Biochemist: The target is a replication protein A C-terminal domain-containing protein from Methanobrevibacter.

Target sequence: MINITRNEEVVLNQIKIYAIEYPEGVPVNILRKELGFHEYDLVHILEELQDKGLVVFKDNTAQLSESEKEINTVNSKKDLEELELNQKEKDSYKLIQELVDDRNLVSKYTLEGHLLYGDLELSNFRMYHIILSLQNKGLLKSIDKDDGEYYLLVE

Starting minibinder: MTEKEILLEMKEYAEDDIADAKRDGRTRINSSDRVDIRILVKMIKEFDEEDYKELLKAWEVLKDSNDAVEGNKKFIKLVDKLLKKVN

Computed backbone of the complex, before any changes:
Amino acid sequence: MINITRNEEVVLNQIKIYAIEYPEGVPVNILRKELGFHEYDLVHILEELQDKGLVVFKDNTAQLSESEKEINTVNSKKDLEELELNQKEKDSYKLIQELVDDRNLVSKYTLEGHLLYGDLELSNFRMYHIILSLQNKGLLKSIDKDDGEYYLLVE
Amino acid sequence: MTEKEILLEMKEYAEDDIADAKRDGRTRINSSDRVDIRILVKMIKEFDEEDYKELLKAWEVLKDSNDAVEGNKKFIKLVDKLLKKVN
């Protein structure tokens, strides 16, 4: 399953519509004029669609790539990054959601203890890799408080 | 963790990412592979200085890779080279 944003879906669908008229590729200027995107934003979307294997973007033209994978549209970049987690990251993220309080805080001690000694049985390396990955993706944040160190689950 | 154990974990993670990329049709490396390895090694310690320098160079190549399968395969080759040294 390939996950795309709402704007990526709009661009992809317009390429599908124009594919009949432009069988060798839709010029970027035609897409830009039709959709009203700034050129930078459109090029970025086309590059993302190409990286996902949905579009071939070259010579300022875009055409459909052959993909048999199911497409799912997400509402924001944050939701997309959650869906691009590997399985151990997904399992860890779910555990974090279960452990946080009503302020979305969990102590470092509590979270790391559950990651190392709970059902996931992570090594120290894997645990720290996952925590840093979630932080880099903007899903988790370290917070130092007077009574200890915490992680904040970012909404 | 020993250097050998860390290298084995890095190899397994790269192999997992290859499998995930093929399954999911992803061409770029997972953003998890862009995690700052300098911080990870500092936290775990017991790395030979020359091995660490080689690992950092390979990491810089991997994090910028546009081909998840080939990028991780190249990283695994370095990890295997280092594993041979520590055995």

Structural biologist: Every structure and binding effect here is a model prediction, so experiments could show something different.

Biochemist: The first trial changes the binder's serine 31 to glycine, in helix 2. The starting design has no reliable docked position, so Ser31 has no known partner. Would this variant be predicted to bind better or worse?

Structural biologist: Worse, and it also fails to settle on the target. The starting design remains the parent, meaning the best design so far, on which each trial builds.

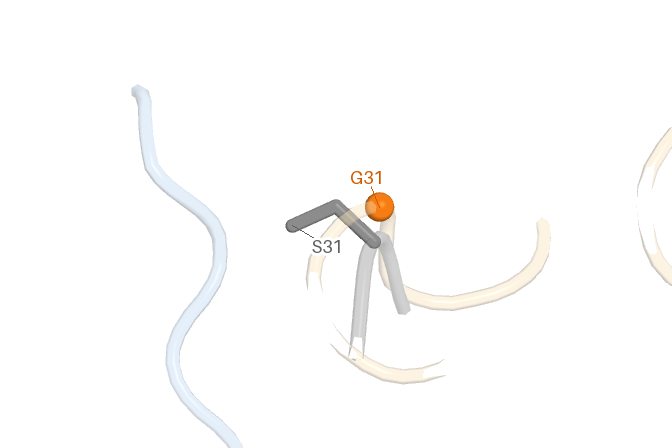
Serine 31 to glycine, with no target residue near enough to draw; close-ups show old side chains gray, new ones orange and target residues blue. In every panel, a dashed line is a polar contact in that particular model; a bond that most other predictions lack is treated as absent in the text.

Biochemist: How would predicted binding shift with serine 32 to aspartate, next door and equally without a known partner?

Structural biologist: It would likely weaken. The mutation adds negative charge, but the placement is too uncertain to say what that charge meets.

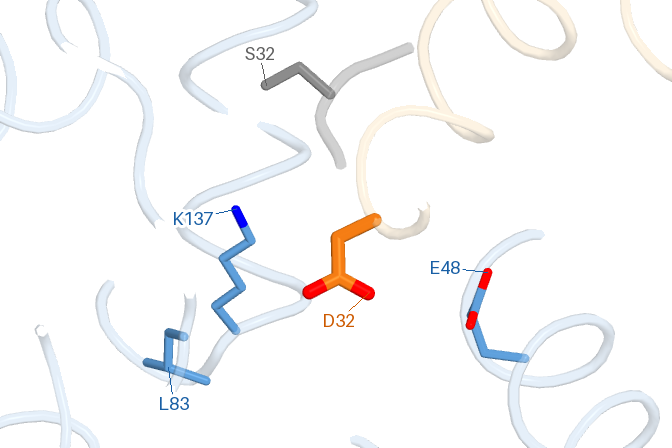
Serine 32 to aspartate, with target Glu48, Leu83 and Lys137.

Biochemist: Back to Ser31. Weaker or stronger with serine 31 to asparagine?

Structural biologist: Weaker, in the prediction. A larger polar side chain gives no dependable docking, just as removing the side chain gives none.

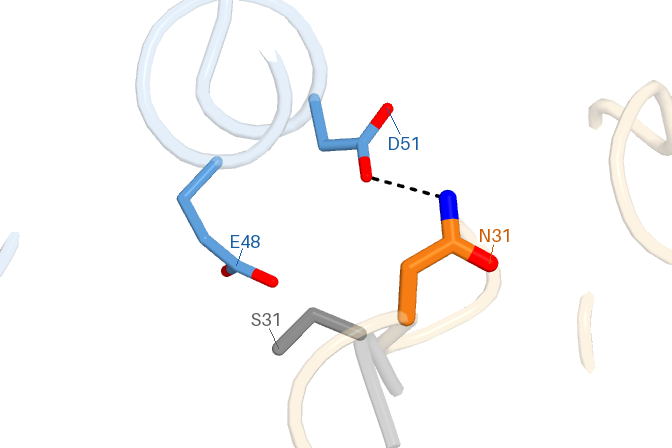
Serine 31 to asparagine, with target Glu48 and Asp51.

Biochemist: In helix 1, Asp16 has no assignable contacts either. Is aspartate 16 to asparagine expected to bind worse?

Structural biologist: Yes, worse. The amide keeps the shape and drops the charge, but with neither design firmly placed, I can't point to a lost interaction.

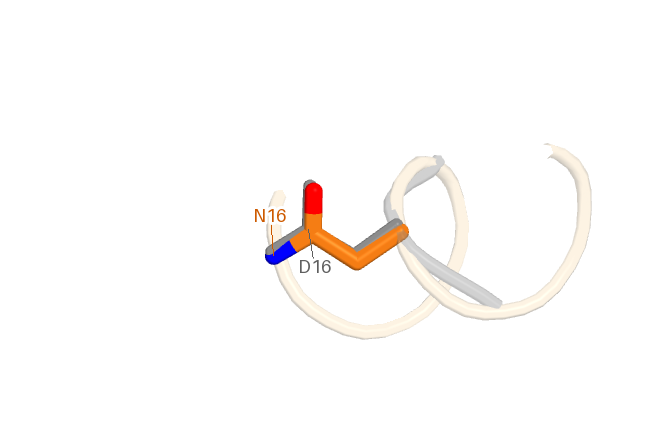
Aspartate 16 to asparagine, with no target residue in range.

Biochemist: Next come glutamate 9 to serine and aspartate 24 to glutamine, both in helix 1 and without known partners. Is this variant predicted to bind more tightly than the parent?

Structural biologist: No, less tightly. Removing these acids leaves the docking unresolved, and their effects can't be separated.

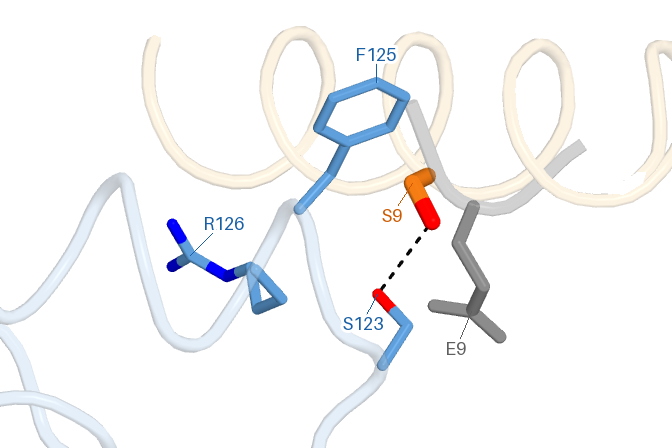
Glutamate 9 to serine, with target Ser123, Phe125 and Arg126.

Biochemist: Following serine 31 to glycine together with aspartate 36 to alanine, both at helix 2 positions with no defined contacts, how does the binder compare?

Structural biologist: It is predicted to bind far better, and becomes the parent. There is now a credible complex, with Ala36 resting against the target's His129 and Gly31 just grazing its Asp51 and Glu84. Since the glycine alone is unfavorable, the alanine appears to make the difference, though it is never tried without the glycine. A methyl group can probably sit against the histidine ring without the cost of stripping water from a carboxylate.

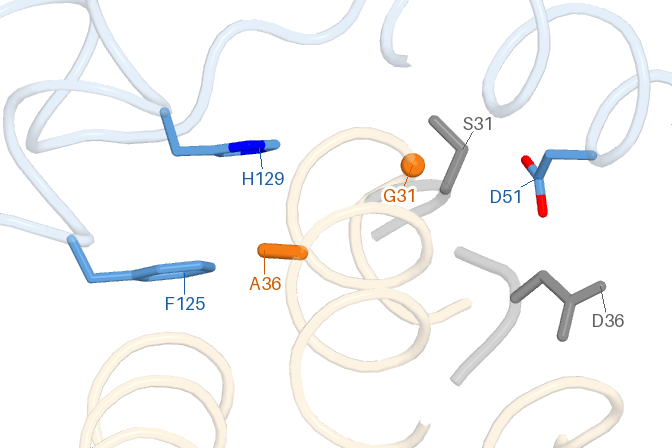
Aspartate 36 to alanine and serine 31 to glycine, with target Asp51, Phe125 and His129.

Biochemist: The binder's Trp59, in helix 3, makes no lasting contact with the target. Would tryptophan 59 to tyrosine bind better or worse?

Structural biologist: Better, by the prediction, so it is carried forward. Tyr59 hydrogen bonds to the target's Asp51, and the binder's Asp33 now lies against target Asn86. Meanwhile, binder Glu12 loses its salt bridge to Lys88, and binder Val35 leaves His129. The new hydroxyl may help, but so may the wider adjustment of the interface.

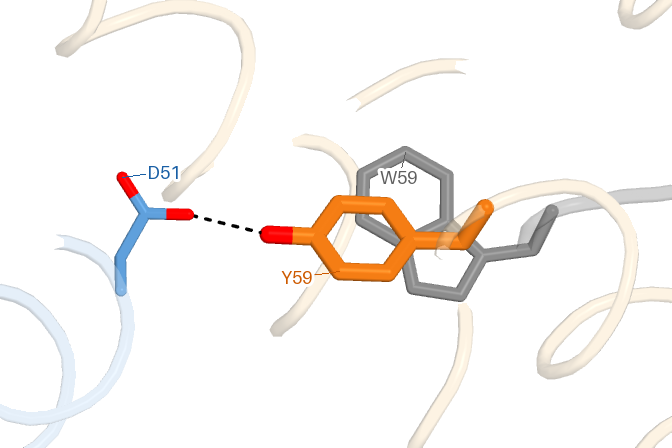
Tryptophan 59 to tyrosine, with target Asp51.

Biochemist: In this parent, Asp16 forms salt bridges with the target's Lys88 and Arg126. How would binding shift with aspartate 16 to tryptophan?

Structural biologist: It would probably weaken a great deal, and the model no longer finds a convincing complex. A bulky, neutral ring cannot replace those charge pairs, and it may also crowd the site.

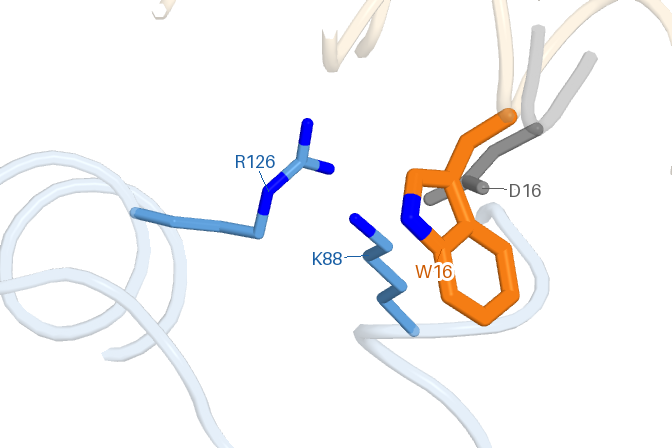
Aspartate 16 to tryptophan, with target Lys88 and Arg126.

Biochemist: On helix 2, Ala36 touches the target's His129 and Leu40 touches its Phe125. Weaker or stronger with alanine 36 to valine plus leucine 40 to histidine?

Structural biologist: Much weaker, as modelled. Both new residues keep those partners, and the binder's Val35 and Ile39 even gain contacts with target Glu47 and His44, respectively. The contacts alone don't explain the drop. Branched valine may fit poorly where alanine sits, or polar histidine may suit the phenylalanine less than leucine does, but I can't single out either.

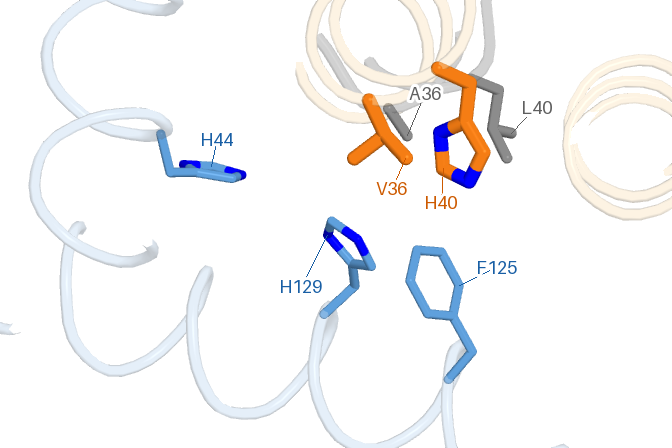
Alanine 36 to valine and leucine 40 to histidine, with target His44, Phe125 and His129.

Biochemist: Val35, on the same helix, lies against the target's Glu48 and Asp51. Is valine 35 to leucine going to bind worse?

Structural biologist: No, about equally in the prediction, and the parent stays. Leu35 reaches the target's His44, Glu47 and His129 instead. Binder Ser32 gains a hydrogen bond to Lys137, and binder Met43 meets Phe125. The position seems to accept either aliphatic side chain, trading one set of neighbors for another.

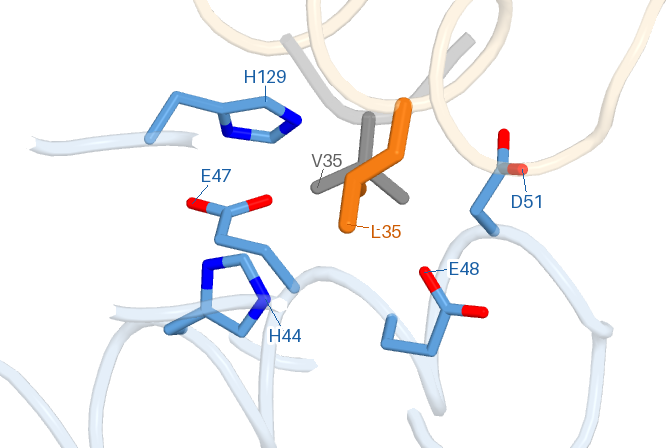
Valine 35 to leucine, with target His44, Glu47, Glu48, Asp51 and His129.

Biochemist: Ala58, in helix 3, has no regular partner on the target. Does alanine 58 to glycine tighten predicted binding?

Structural biologist: No, it stays about the same, and the mutation isn't kept. Gly58 makes no stable contact either, though the binder's Val35 picks up target Glu47. Glycine tends to destabilize helices, but no clear cost shows here.

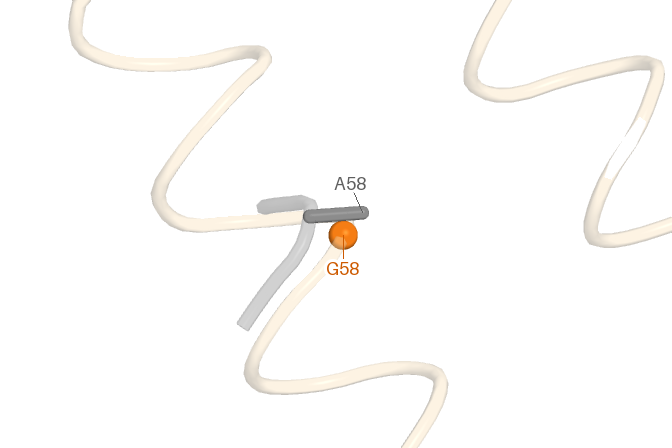
Alanine 58 to glycine, with no target residue close by.

Biochemist: Return to Asp16 and its bridges to target Lys88 and Arg126. Following aspartate 16 to methionine, how does the binder compare with the parent?

Structural biologist: It is expected to bind worse. Met16 lies along Lys88, but the salt bridges are gone, and the binder's Val35 loses target Asp51. Nonpolar contact with a lysine is probably a poor exchange for charge pairing.

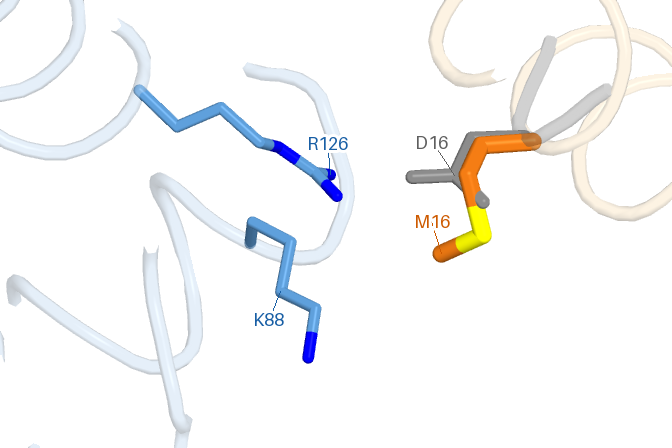
Aspartate 16 to methionine, with target Lys88 and Arg126.

Biochemist: Now take tyrosine 13 to methionine with aspartate 16 to tyrosine. Tyr13 sits against the target's Phe125 and Arg126, beside those Asp16 bridges. Better or worse?

Structural biologist: Neither; the prediction is about the same, so the parent stands. Met13 keeps only Arg126, and Tyr16 leans on Lys88. The binder's Glu12 loses its bridge to Arg126, and Tyr59 its bond to Asp51. In return, binder Asp33 pairs with Arg126, Ser32 hydrogen bonds to His129, and Ala36 reaches Phe125. Another acid taking up the arginine may offset the loss of Asp16.

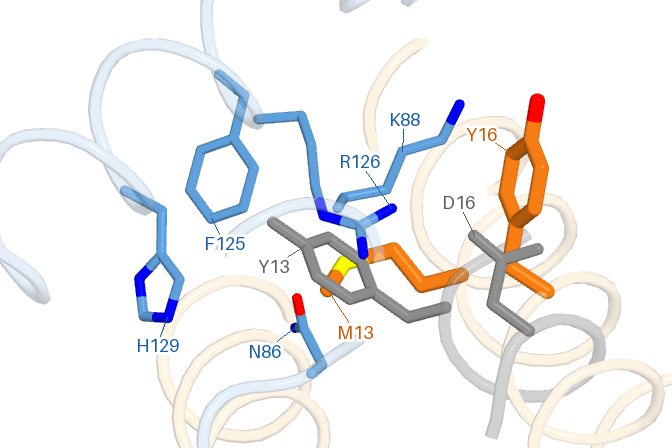
Tyrosine 13 to methionine and aspartate 16 to tyrosine, with target Asn86, Lys88, Phe125, Arg126 and His129.

Biochemist: How would binding shift if aspartate 16 to tyrosine came instead with methionine 1 to isoleucine? Met1, at the binder's tip, touches target Phe125, and Asp16 has the same basic partners.

Structural biologist: It would likely weaken. Ile1 has no lasting contact, while Tyr16 touches Lys88 and Arg126 without charge pairing. Binder Gly31 gains a backbone hydrogen bond to Glu84 and Ile39 meets His44, but Glu12 loses Arg126 and Val35 loses Asp51. No replacement acid takes up the arginine this time, which could matter, as could losing Met1.

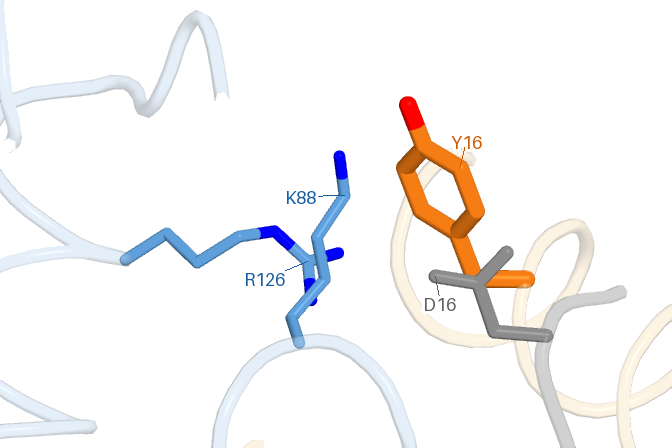
Aspartate 16 to tyrosine, with target Lys88 and Arg126.

Biochemist: Glu3, early in helix 1, has no persistent contact with the target. Weaker or stronger with glutamate 3 to glutamine?

Structural biologist: Stronger, as computed, and this becomes the parent. Gln3 makes no steady contact either, so the contacts don't explain the gain. Less negative charge might suit the target's acidic patches, but that is a guess. The hydrogen bond from Tyr59 to target Asp51 also disappears, suggesting it is dispensable.

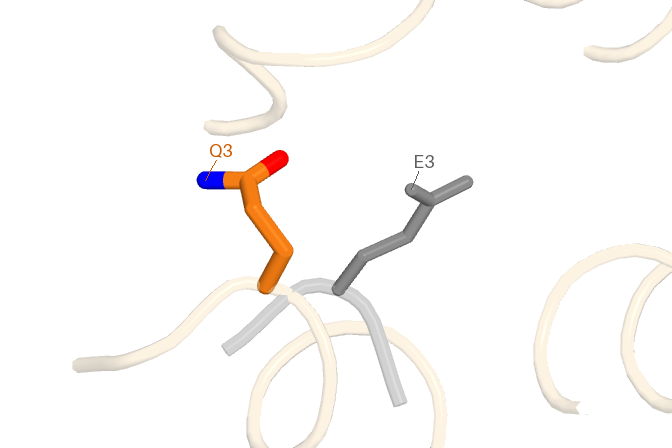
Glutamate 3 to glutamine, with no target residue near enough to show.

Biochemist: On helix 2, Arg38 brushes the target's Glu47, while Lys42 lies against it and forms a salt bridge. Is arginine 38 to threonine plus lysine 42 to arginine expected to bind worse?

Structural biologist: Yes, far worse. Neither new residue holds on to the target. Binder Asn30 also loses its hydrogen bond to the backbone of Leu85, and Asp33 comes off Asn86. Leaving Glu47 without these basic partners is a plausible cause. Arg42 keeps the charge but not the bridge, though either mutation could be responsible.

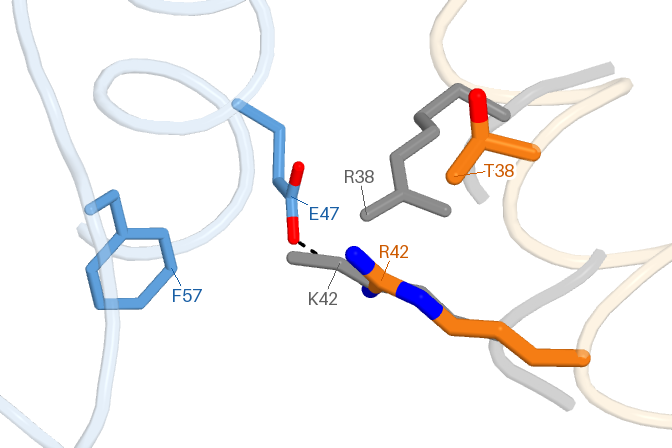
Lysine 42 to arginine and arginine 38 to threonine, with target Glu47 and Phe57.

Biochemist: The binder's Ile39 also rests on target Glu47. Does isoleucine 39 to leucine bind more tightly than the parent?

Structural biologist: No, it is predicted to bind much less tightly. Leu39 contacts the target's Tyr40 instead of Glu47. These side chains are isomers, so shape is the likely issue: moving the branch outward may spoil a close fit.

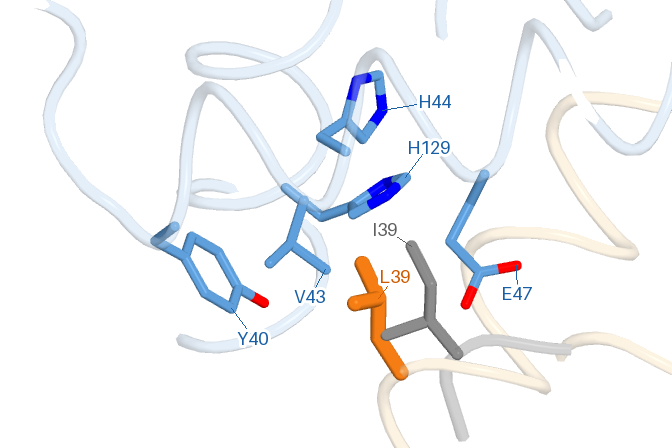
Isoleucine 39 to leucine, with target Tyr40, Val43, His44, Glu47 and His129.

Biochemist: Neither Arg28, in a binder loop, nor Val61, in helix 3, regularly touches the target. Following arginine 28 to lysine and valine 61 to alanine, how does the binder compare?

Structural biologist: It binds worse in the prediction. The new residues also make no stable contact, so the interface offers no explanation. An effect on the binder's own fold is possible.

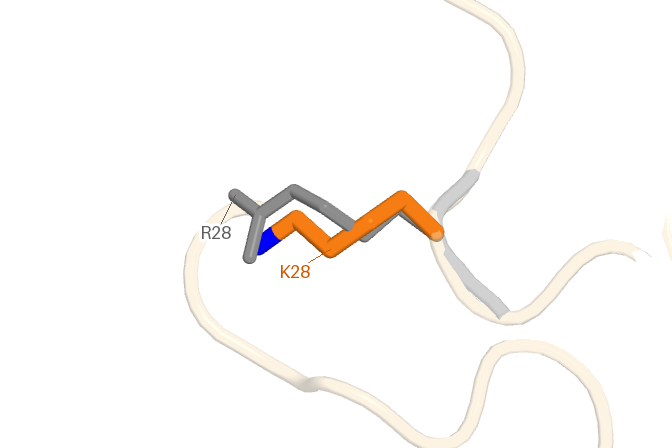
Arginine 28 to lysine, with no target residue in reach.

Biochemist: Which design is best overall?

Structural biologist: The one carrying glutamate 3 to glutamine, serine 31 to glycine, aspartate 36 to alanine and tryptophan 59 to tyrosine. It has a confidently modelled interface and is predicted to bind far better than the start.

Final sequence: MTQKEILLEMKEYAEDDIADAKRDGRTRINGSDRVAIRILVKMIKEFDEEDYKELLKAYEVLKDSNDAVEGNKKFIKLVDKLLKKVN

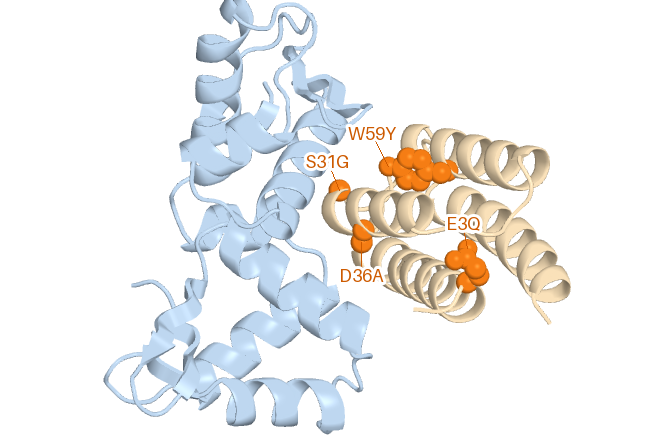
The whole final complex, with the target pale blue, the binder pale orange and side chains that differ from the start as orange spheres.

Biochemist: So what does this target want from a binder?

Structural biologist: The predictions favor a mostly nonpolar center with matched charges around it. Small Ala36 sits on the target's His129, while the binder's Met1, Tyr13, Leu40 and Met43 gather around target Phe125. Against the target's acidic helix, they favor isoleucine at 39 and accept valine or leucine at 35, with binder Lys42 pairing with Glu47 and Arg34 with Asp51. An acid at 16 suits the target's Arg126.

Polar side chains complete the modelled interface, though their individual worth is untested. Binder Asn30 hydrogen bonds to the Leu85 backbone, Asp33 to Asn86, Arg23 to Gln87, Ser32 to Glu89 and Glu9 to Ser123.

The predictions argue against aspartate at 36, leucine at 39, and a neutral residue at 16 without compensation elsewhere. They also disfavor valine 36 combined with histidine 40, and threonine 38 combined with arginine 42. Here, fit and charge pairing seem to matter more than simply touching more of the target.